Reshaping a minibinder against a DUF1844 protein

Our target was a DUF1844 domain-containing protein from Mesoaciditogaceae, possibly just one domain of it: MMEEENKTDNSEEERSKIYLSPKELISLTFEIIEEKVWISMGLVSDTDGNLHRSKEDAKFLIDILLKMSEVMDQKFEKQEVLEIKNQLSNLQLNFVNQFKEQ

We started from this 90-residue minibinder: DEEELLEFRIRRFERTIKFIKFLKDIYEELEEAKDDLRRRGAFEGEGGKRLERRFERMLKVIKTLIKLLSLVAERKARRILDQIIEEARR

Folding the sequences together gives this model.
């Protein structure tokens, strides 16, 4: 009760404010999924410190990223499209190398 | 052009950092709400313990997402650093 005035004046309206445009949100989502592909290939540790190698998971996530890139190619700037294509090429190459059954 | 590529990569890195900060602020707010509920006895009894587990799961999910974004940020920082080092070698 006695601290309401300080709290009301400052904390209600000054929470961290961020705006992510739809394109920025999609770009960030793409990058999060990309990191999970590396984890699913067993090349990077997950957030729990463990490796979570799964061919099925890596394939599924790469397929999702490929479909996202098809739409992103139409809307995103040239530099981002080129970066995304480079990232996808690296993921696909490593997928083949890691699972060797294609 | 190398300069444009570096600026692009820095902007993407900054977006990731801003989103991490946003999630950390949400995490802190939820922790405060959990502490307030605990002080009010909301987690006592069978139903209260279920509520507490839901709160803890929600906090764990947000913390995990923050950790994942931190891995993304680390990869982006590495890519920027590698580019700077490569350009300095020329």
């Amino acid at each position: 009760m006695m601290e309401e005035e300080n709290k009301t004046d400052n904390s209600e309206e000054e929470r961290s404010k961020i705006y992510l445009s739809p394109k920025e949100l999609i770009s960030l989502t793409f990058e999060i999924i990309e990191e999970k592909v590396w984890i699913s290939m067993g090349l990077v540790s997950d957030t729990d410190g463990n490796l979570h190698r799964s061919k099925e998971d890596a394939k599924f996530l790469i397929d999702i990223l490929l479909k996202m890139s098809e739409v992103m190619d139409q809307k995103f700037e040239k530099q981002e499209v080129l970066e995304i294509k480079n990232q996808l090429s690296n993921l696909q190459l490593n997928f083949v190398n890691q699972f060797k059954e294609q | 052009d190398e300069e444009e590529l570096l600026e692009f990569r820095i902007r993407r890195f900054e977006r990731t950092i801003k989103f991490i900060k946003f999630l950390k602020d949400i995490y802190e707010e939820l922790e405060e709400a959990k502490d307030d509920l605990r002080r009010r006895g909301a987690f006592e009894g069978e139903g209260g313990k279920r509520l507490e587990r839901r709160f803890e799961r929600m906090l764990k999910v947000i913390k995990t997402l923050i950790k994942l974004l931190s891995l993304v940020a680390e990869r982006k920082a590495r890519r920027i650093l590698d580019q700077i080092i490569e350009e300095a070698r020329r």

The site spanned two helical stretches of the target, roughly K23 to I39 and Q79 to N90, and the loops around I18 and T47. It combined hydrophobic residues, such as I18, L20, L28 and I32, with acidic ones, such as E24, E31, E35 and E83. The starting binder laid two helices across it, the first contributing residues from F8 to E29 and the second from T64 to R79.

Nobody measured binding here, and every structure and effect you will meet came from a prediction model. A script chose the changes, and each mutant was built on and compared with the best design so far, which I'll call the reference. Unless I say that a mutant became the reference, its changes were dropped.

We began with F19V, upon which the complex was predicted to form more readily. In the binder's first helix, F19 had rested against the target's I18, L20 and L28, and valine touched the same residues. The smaller side chain may have fitted this hydrophobic patch more comfortably, though the contacts alone didn't show why. This mutant became the reference.

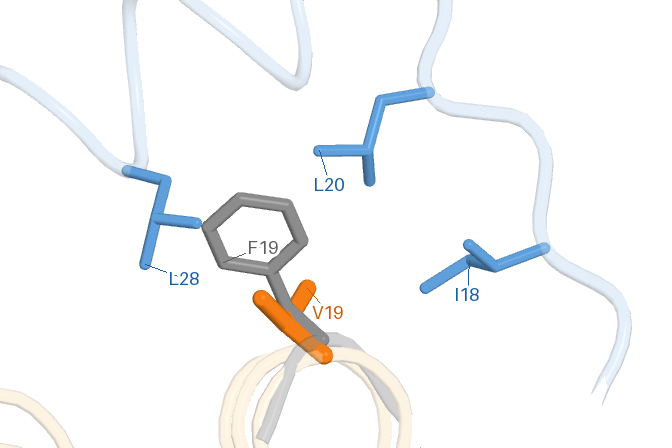
F19V beside the target's I18, L20 and L28, with the old side chain in gray, the new one in orange and target residues in blue. Here and below, any dashes link polar atoms that lie close in one sampled model; the text counts only contacts that most of the models share.

With K21E+I26N+E29V, all in the first helix, predicted binding came out weaker than for the reference, and the binder had no reliable placement. K21 had only grazed the target's S16, I26 had no stable partner, and E29 had formed a salt bridge with the target's R15. Valine cannot make that charge pair, but the blame couldn't be assigned to any one change.

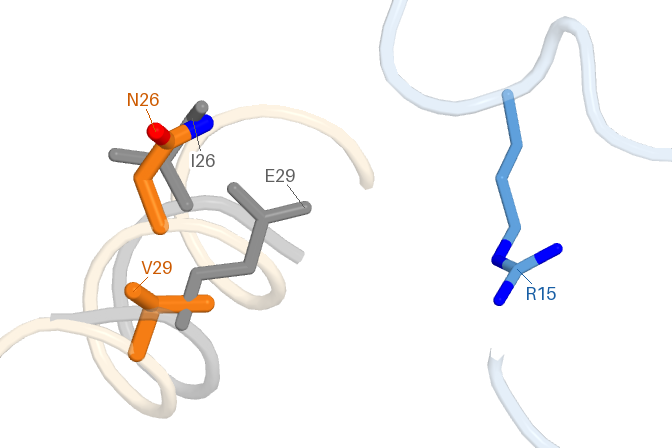
E29V and I26N, shown with the target's R15.

In the model, I26N alone left the binder about as sticky as the reference. Neither isoleucine nor asparagine held a lasting contact with the target. That suggested the previous mutant's trouble had involved K21E, E29V or the combination.

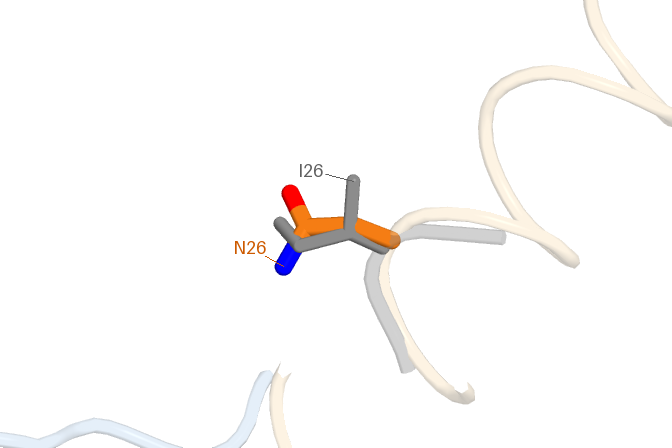
I26N, with no target residue close enough to be drawn.

Upon R40K, the complex was expected to form about as readily as before. This swapped one positive side chain for another in the first helix, at a position where neither engaged the target.

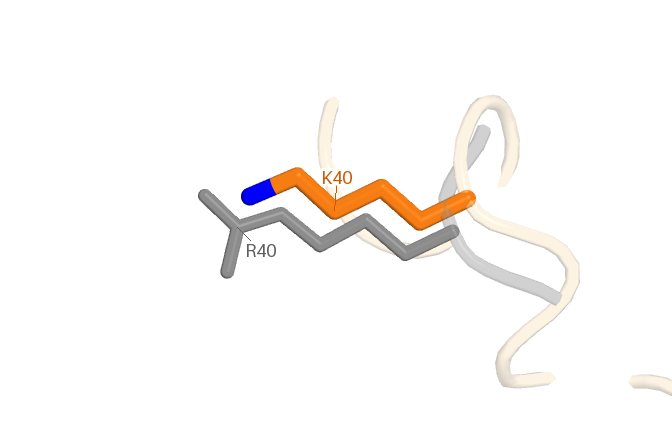
R40K, with the old binder laid onto the new pose and no target residue near enough to show.

With L5T+K21Y, computed binding was roughly equal to that of the reference. Near the start of the first helix, L5 had brushed the target's Q79 and E83, and threonine now hydrogen-bonded to Q79. Tyrosine lost K21's faint touch on the target's S16, while the binder's R12 gained a salt bridge to E83. The new polar contacts brought no net gain.

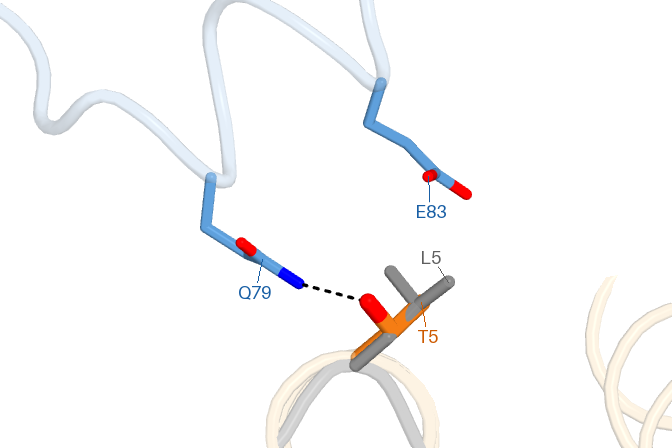
L5T next to the target's Q79 and E83.

R79H made the modelled binder neither more nor less sticky. From the second helix, R79 had made a salt bridge to the target's E83 and a hydrogen bond to N86, and the shorter, mostly neutral histidine kept neither. Perhaps the loss was affordable because the binder's R9 also paired with E83.

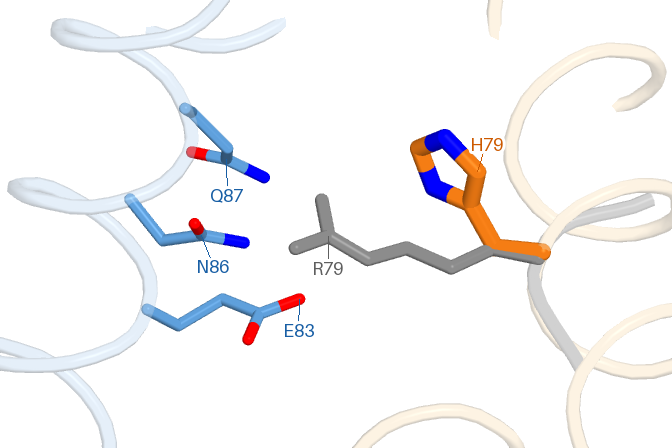
R79H with the target's E83, N86 and Q87.

Upon R9A+K18E+E29P, the complex was predicted to form less readily, and no dependable pose emerged. In the first helix, R9 had paired with the target's E83, E29 had paired with its R15, and K18 had lightly touched its I18. These changes removed the charges behind both pairs, added an acid near an acidic surface and put a proline in a helix. Any of those could have hurt.

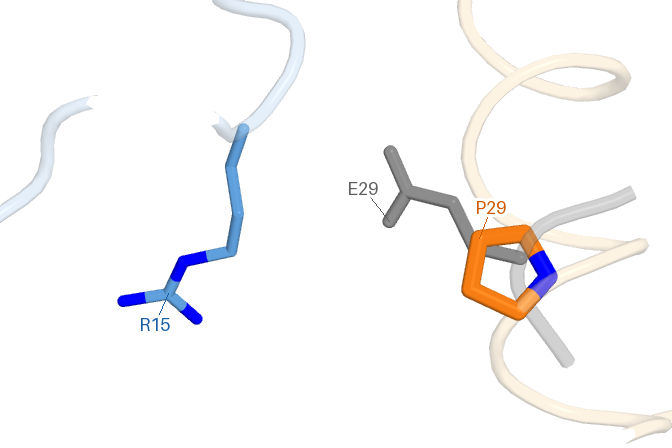
E29P and the target's R15.

With L5N+L69D, predicted binding was far weaker, again without a trustworthy pose. L5 had been marginal beside the target's Q79 and E83, but L69, in the second helix, had sat against the target's L28 and I32. Burying a charged aspartate among such side chains is costly, so I suspect L69D, although it wasn't tested alone.

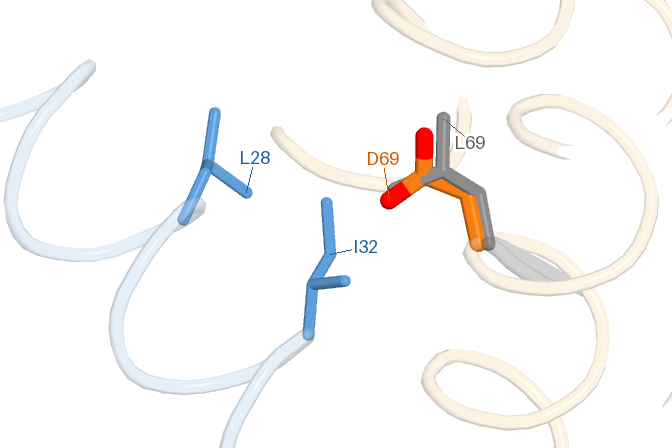
L69D against the target's L28 and I32.

R15A+L71K left the binder's predicted grip about the same. The binder's R15 had leaned on the target's L20 and E24, whereas alanine scarcely reached L20. In the second helix, lysine kept L71's contact with the target's E35, reached D46 and hydrogen-bonded to S45. Gains on one helix may have offset losses on the other.

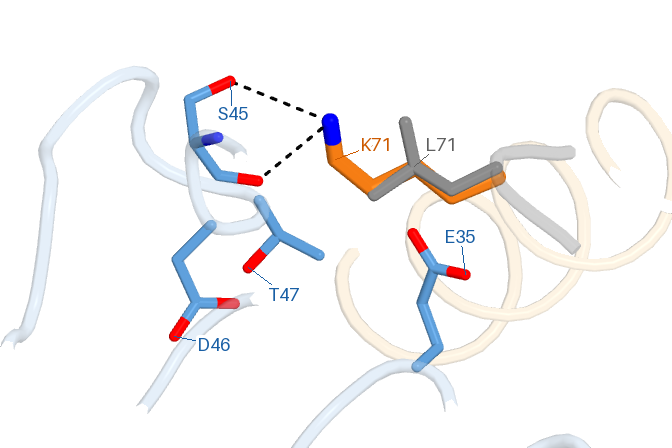
L71K among the target's E35, S45, D46 and T47.

Upon R15L+E32R+L71M, the complex was predicted to form far more readily. Leucine at binder position 15 kept the contacts with the target's L20 and E24, now without a charge. Methionine at 71 still touched the target's E35 and extended to the hydrophobic I39. Position 32, in the first helix, had no regular partner before or after. Elsewhere, the binder's E4, L5 and R9 settled against the target's Q79 and E83, while E29 lost its salt bridge to the target's R15, which was evidently dispensable here. Better hydrophobic packing is a plausible explanation, but no change was isolated. All three were carried into the new reference.

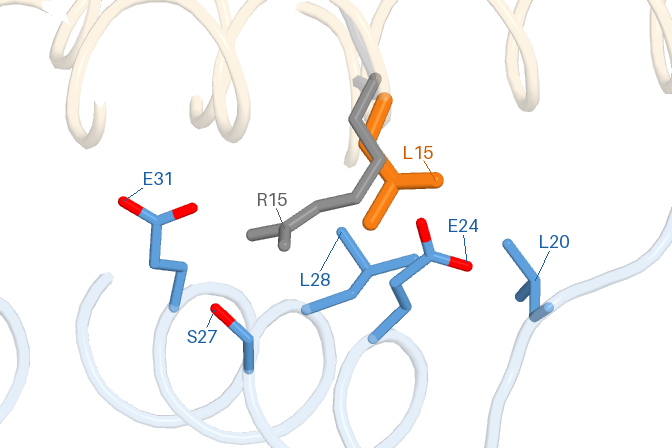
R15L with the target's L20, E24, S27, L28 and E31.

With M58E, computed binding came out stronger than for that reference. Neither methionine nor glutamate at this second-helix position made steady contact with the target, so the interface offered no explanation. The mutant became our reference.

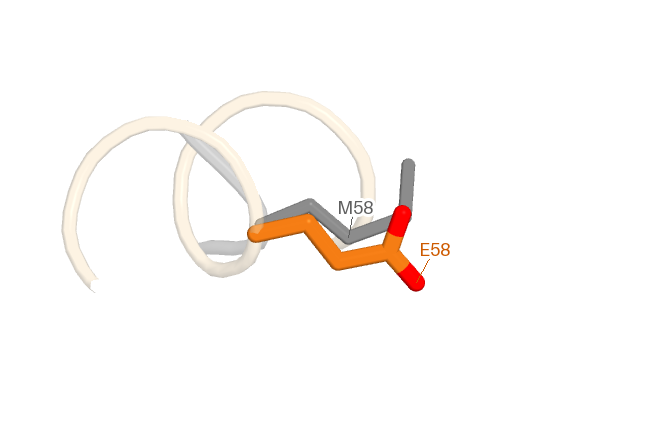
M58E, with no target residue within drawing distance.

In the model, R75F+R79Q rendered the binder less sticky. In the second helix, R75 had formed a salt bridge with the target's E35 and lain against W38, and phenylalanine held on to neither. Glutamine at 79 traded the salt bridge with the target's E83 for a hydrogen bond. Since R79H had been tolerated earlier, the loss of R75 seemed the likelier cause.

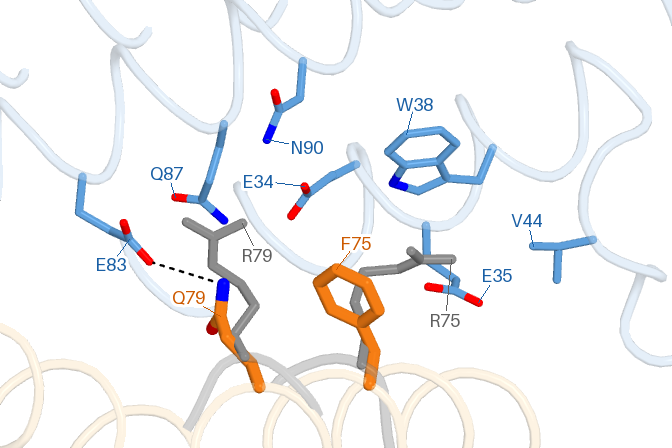
R79Q and R75F, with target residues including E35, W38 and E83.

Upon R11W+D36S, both in the first helix, the complex was expected to form more readily. R11 had made a salt bridge to the target's E80, whereas tryptophan spread across K23, E24 and S27. Position 36 stayed out of the interface. The binder's K18 also gained a salt bridge to the target's E24, and F8 reached F76, while L15 lost L20. A broad ring covering the target's helix may have been worth more than the old charge pair, though D36S could have contributed. Both changes went into the reference.

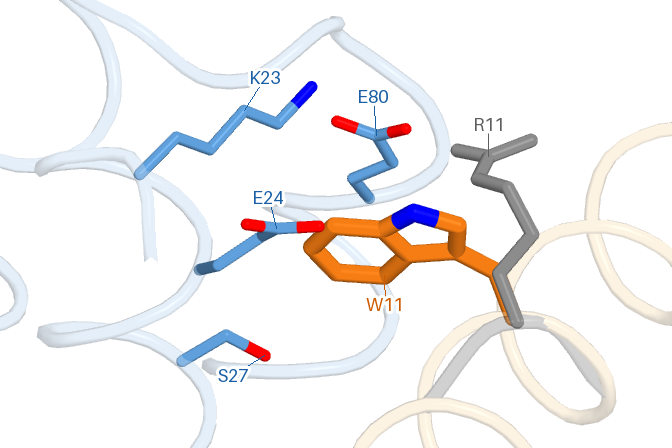
R11W with the target's K23, E24, S27 and E80.

With L5T, this time alone, predicted binding about matched the reference. Leucine had by now been resting on the target's E83, and threonine only skimmed Q79 and E83. The binder's F8 and R9 picked up packing on the target's I84 and E83, respectively, which may have compensated.

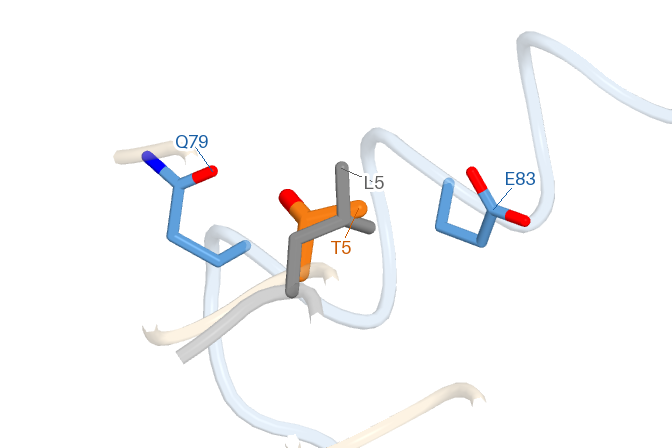
L5T on its own, near the target's Q79 and E83.

I62T made no real difference to how sticky the binder was predicted to be. This second-helix position had no consistent target partner with either side chain. The binder's K76 lost its packing against the target's E31, at no apparent cost.

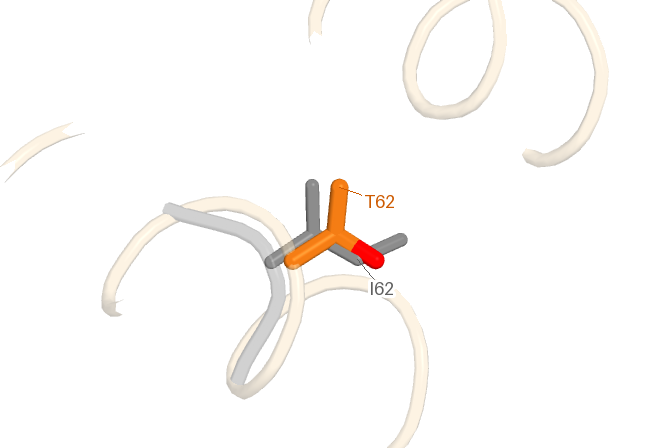
I62T, with no target residue close enough to appear.

Upon R12K+F22A+E29V, the modelled complex formed less readily. Lysine at 12 preserved the salt bridge to the target's E31 and the hydrogen bond to Q87, but lost the one to S27. Further along the first helix, F22 had covered the target's S16, K17 and I18, and alanine reached only I18. Valine gave up E29's hydrogen bonds to S16. A looser hold on that loop may explain the result. Every mutant that replaced E29 fared worse, but each carried other changes too.

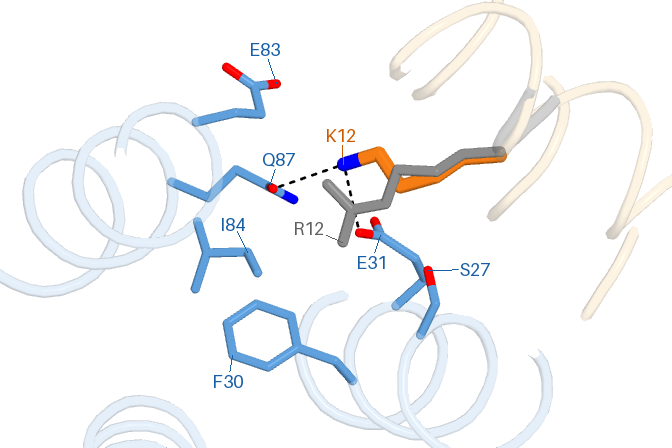
R12K, with target residues including S27, E31 and Q87.

With S70K, computed binding stayed level with the reference. Although it sat between the interface residues L69 and M71 in the second helix, position 70 engaged the target as neither serine nor lysine.

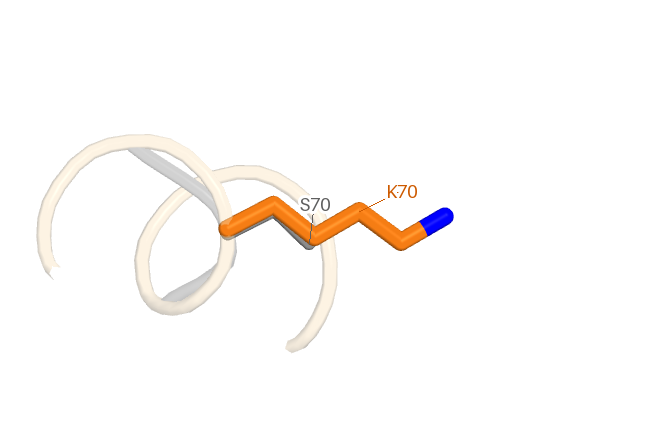
S70K, with no target residue near enough to be drawn.

R75E rendered the binder less sticky in the prediction. Arginine's salt bridge to the target's E35 and its packing on W38 both vanished, and glutamate found no replacement. Charge repulsion may have added to the damage, but neutral phenylalanine had also appeared in a poorer mutant, so the simplest reading was that arginine's own contacts mattered.

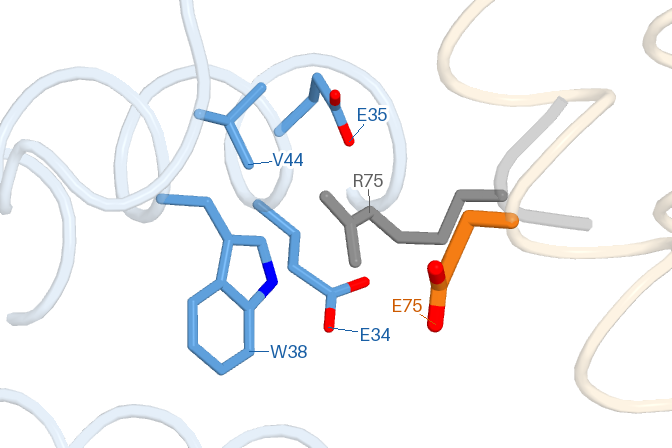
R75E facing the target's E34, E35, W38 and V44.

Upon V72R, the complex was predicted to form far less readily. In the second helix, V72 had nestled against the target's E31, I32 and E35. Arginine made salt bridges to E31, E34 and E35, but lost I32. The binder's T16 also came off the target's L28, M71 came off E35, and R12 lost its hydrogen bond to S27. The bulky side chain probably disturbed a close fit, and the new charge pairs didn't make up for it.

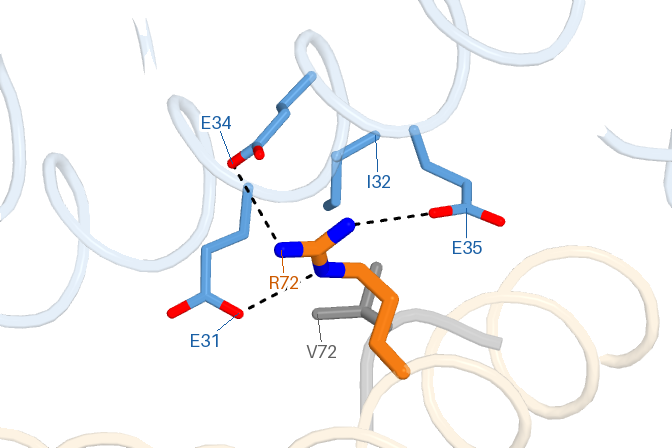
V72R among the target's E31, I32, E34 and E35.

The best design overall was therefore the reference that emerged from R11W+D36S. It carried R11W+R15L+F19V+E32R+D36S+M58E+L71M, had a confidently modelled interface, and was predicted to bind far better than the start.

Here is its sequence: DEEELLEFRIWRFELTIKVIKFLKDIYEELERAKDSLRRRGAFEGEGGKRLERRFERELKVIKTLIKLLSMVAERKARRILDQIIEEARR

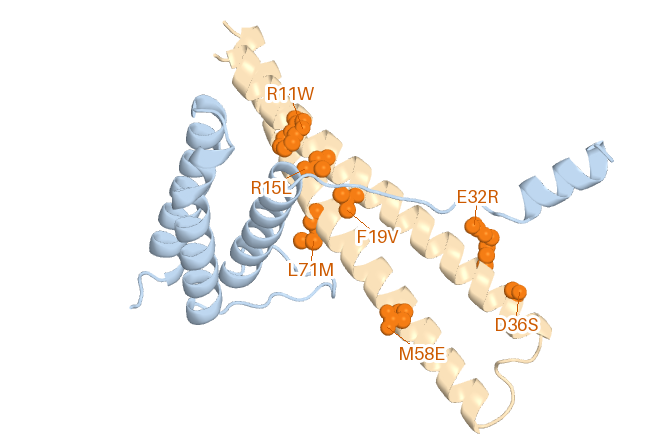
The whole final complex, with the target in pale blue, the binder in pale orange and the side chains that differ from the start as orange spheres.

So what did this target want from a binder? At the center, the predictions favored close, uncharged packing on the target's L20, L28 and I32, supplied by the binder's T16, V19, L69 and V72. Valine was preferred to phenylalanine at 19, and the largest setbacks came in mutants that put a charge at 69 or 72. Around that center, the favored designs carried tryptophan at 11 and leucine at 15 along the target's helix near E24, and methionine at 71 reaching I39, though each arrived with other changes. The binder's F8 covered the target's F76, E80 and E83, while F22 and the polar E29 held the loop around S16.

Toward the edges, the predictions favored positive side chains facing the target's glutamates, most clearly arginine at 75 against E35 and W38. The binder's R12 and K76 paired with E31, and R9 with E83, while R79 and L5 were more forgiving. Positions away from the target were mostly indifferent, with the unexplained exception of 58, where glutamate was favored. On this computed evidence, avoid replacing R75, be wary of stripping the contacts with the S16 loop, and keep charged or oversized side chains out of the hydrophobic center, even where they offer extra salt bridges.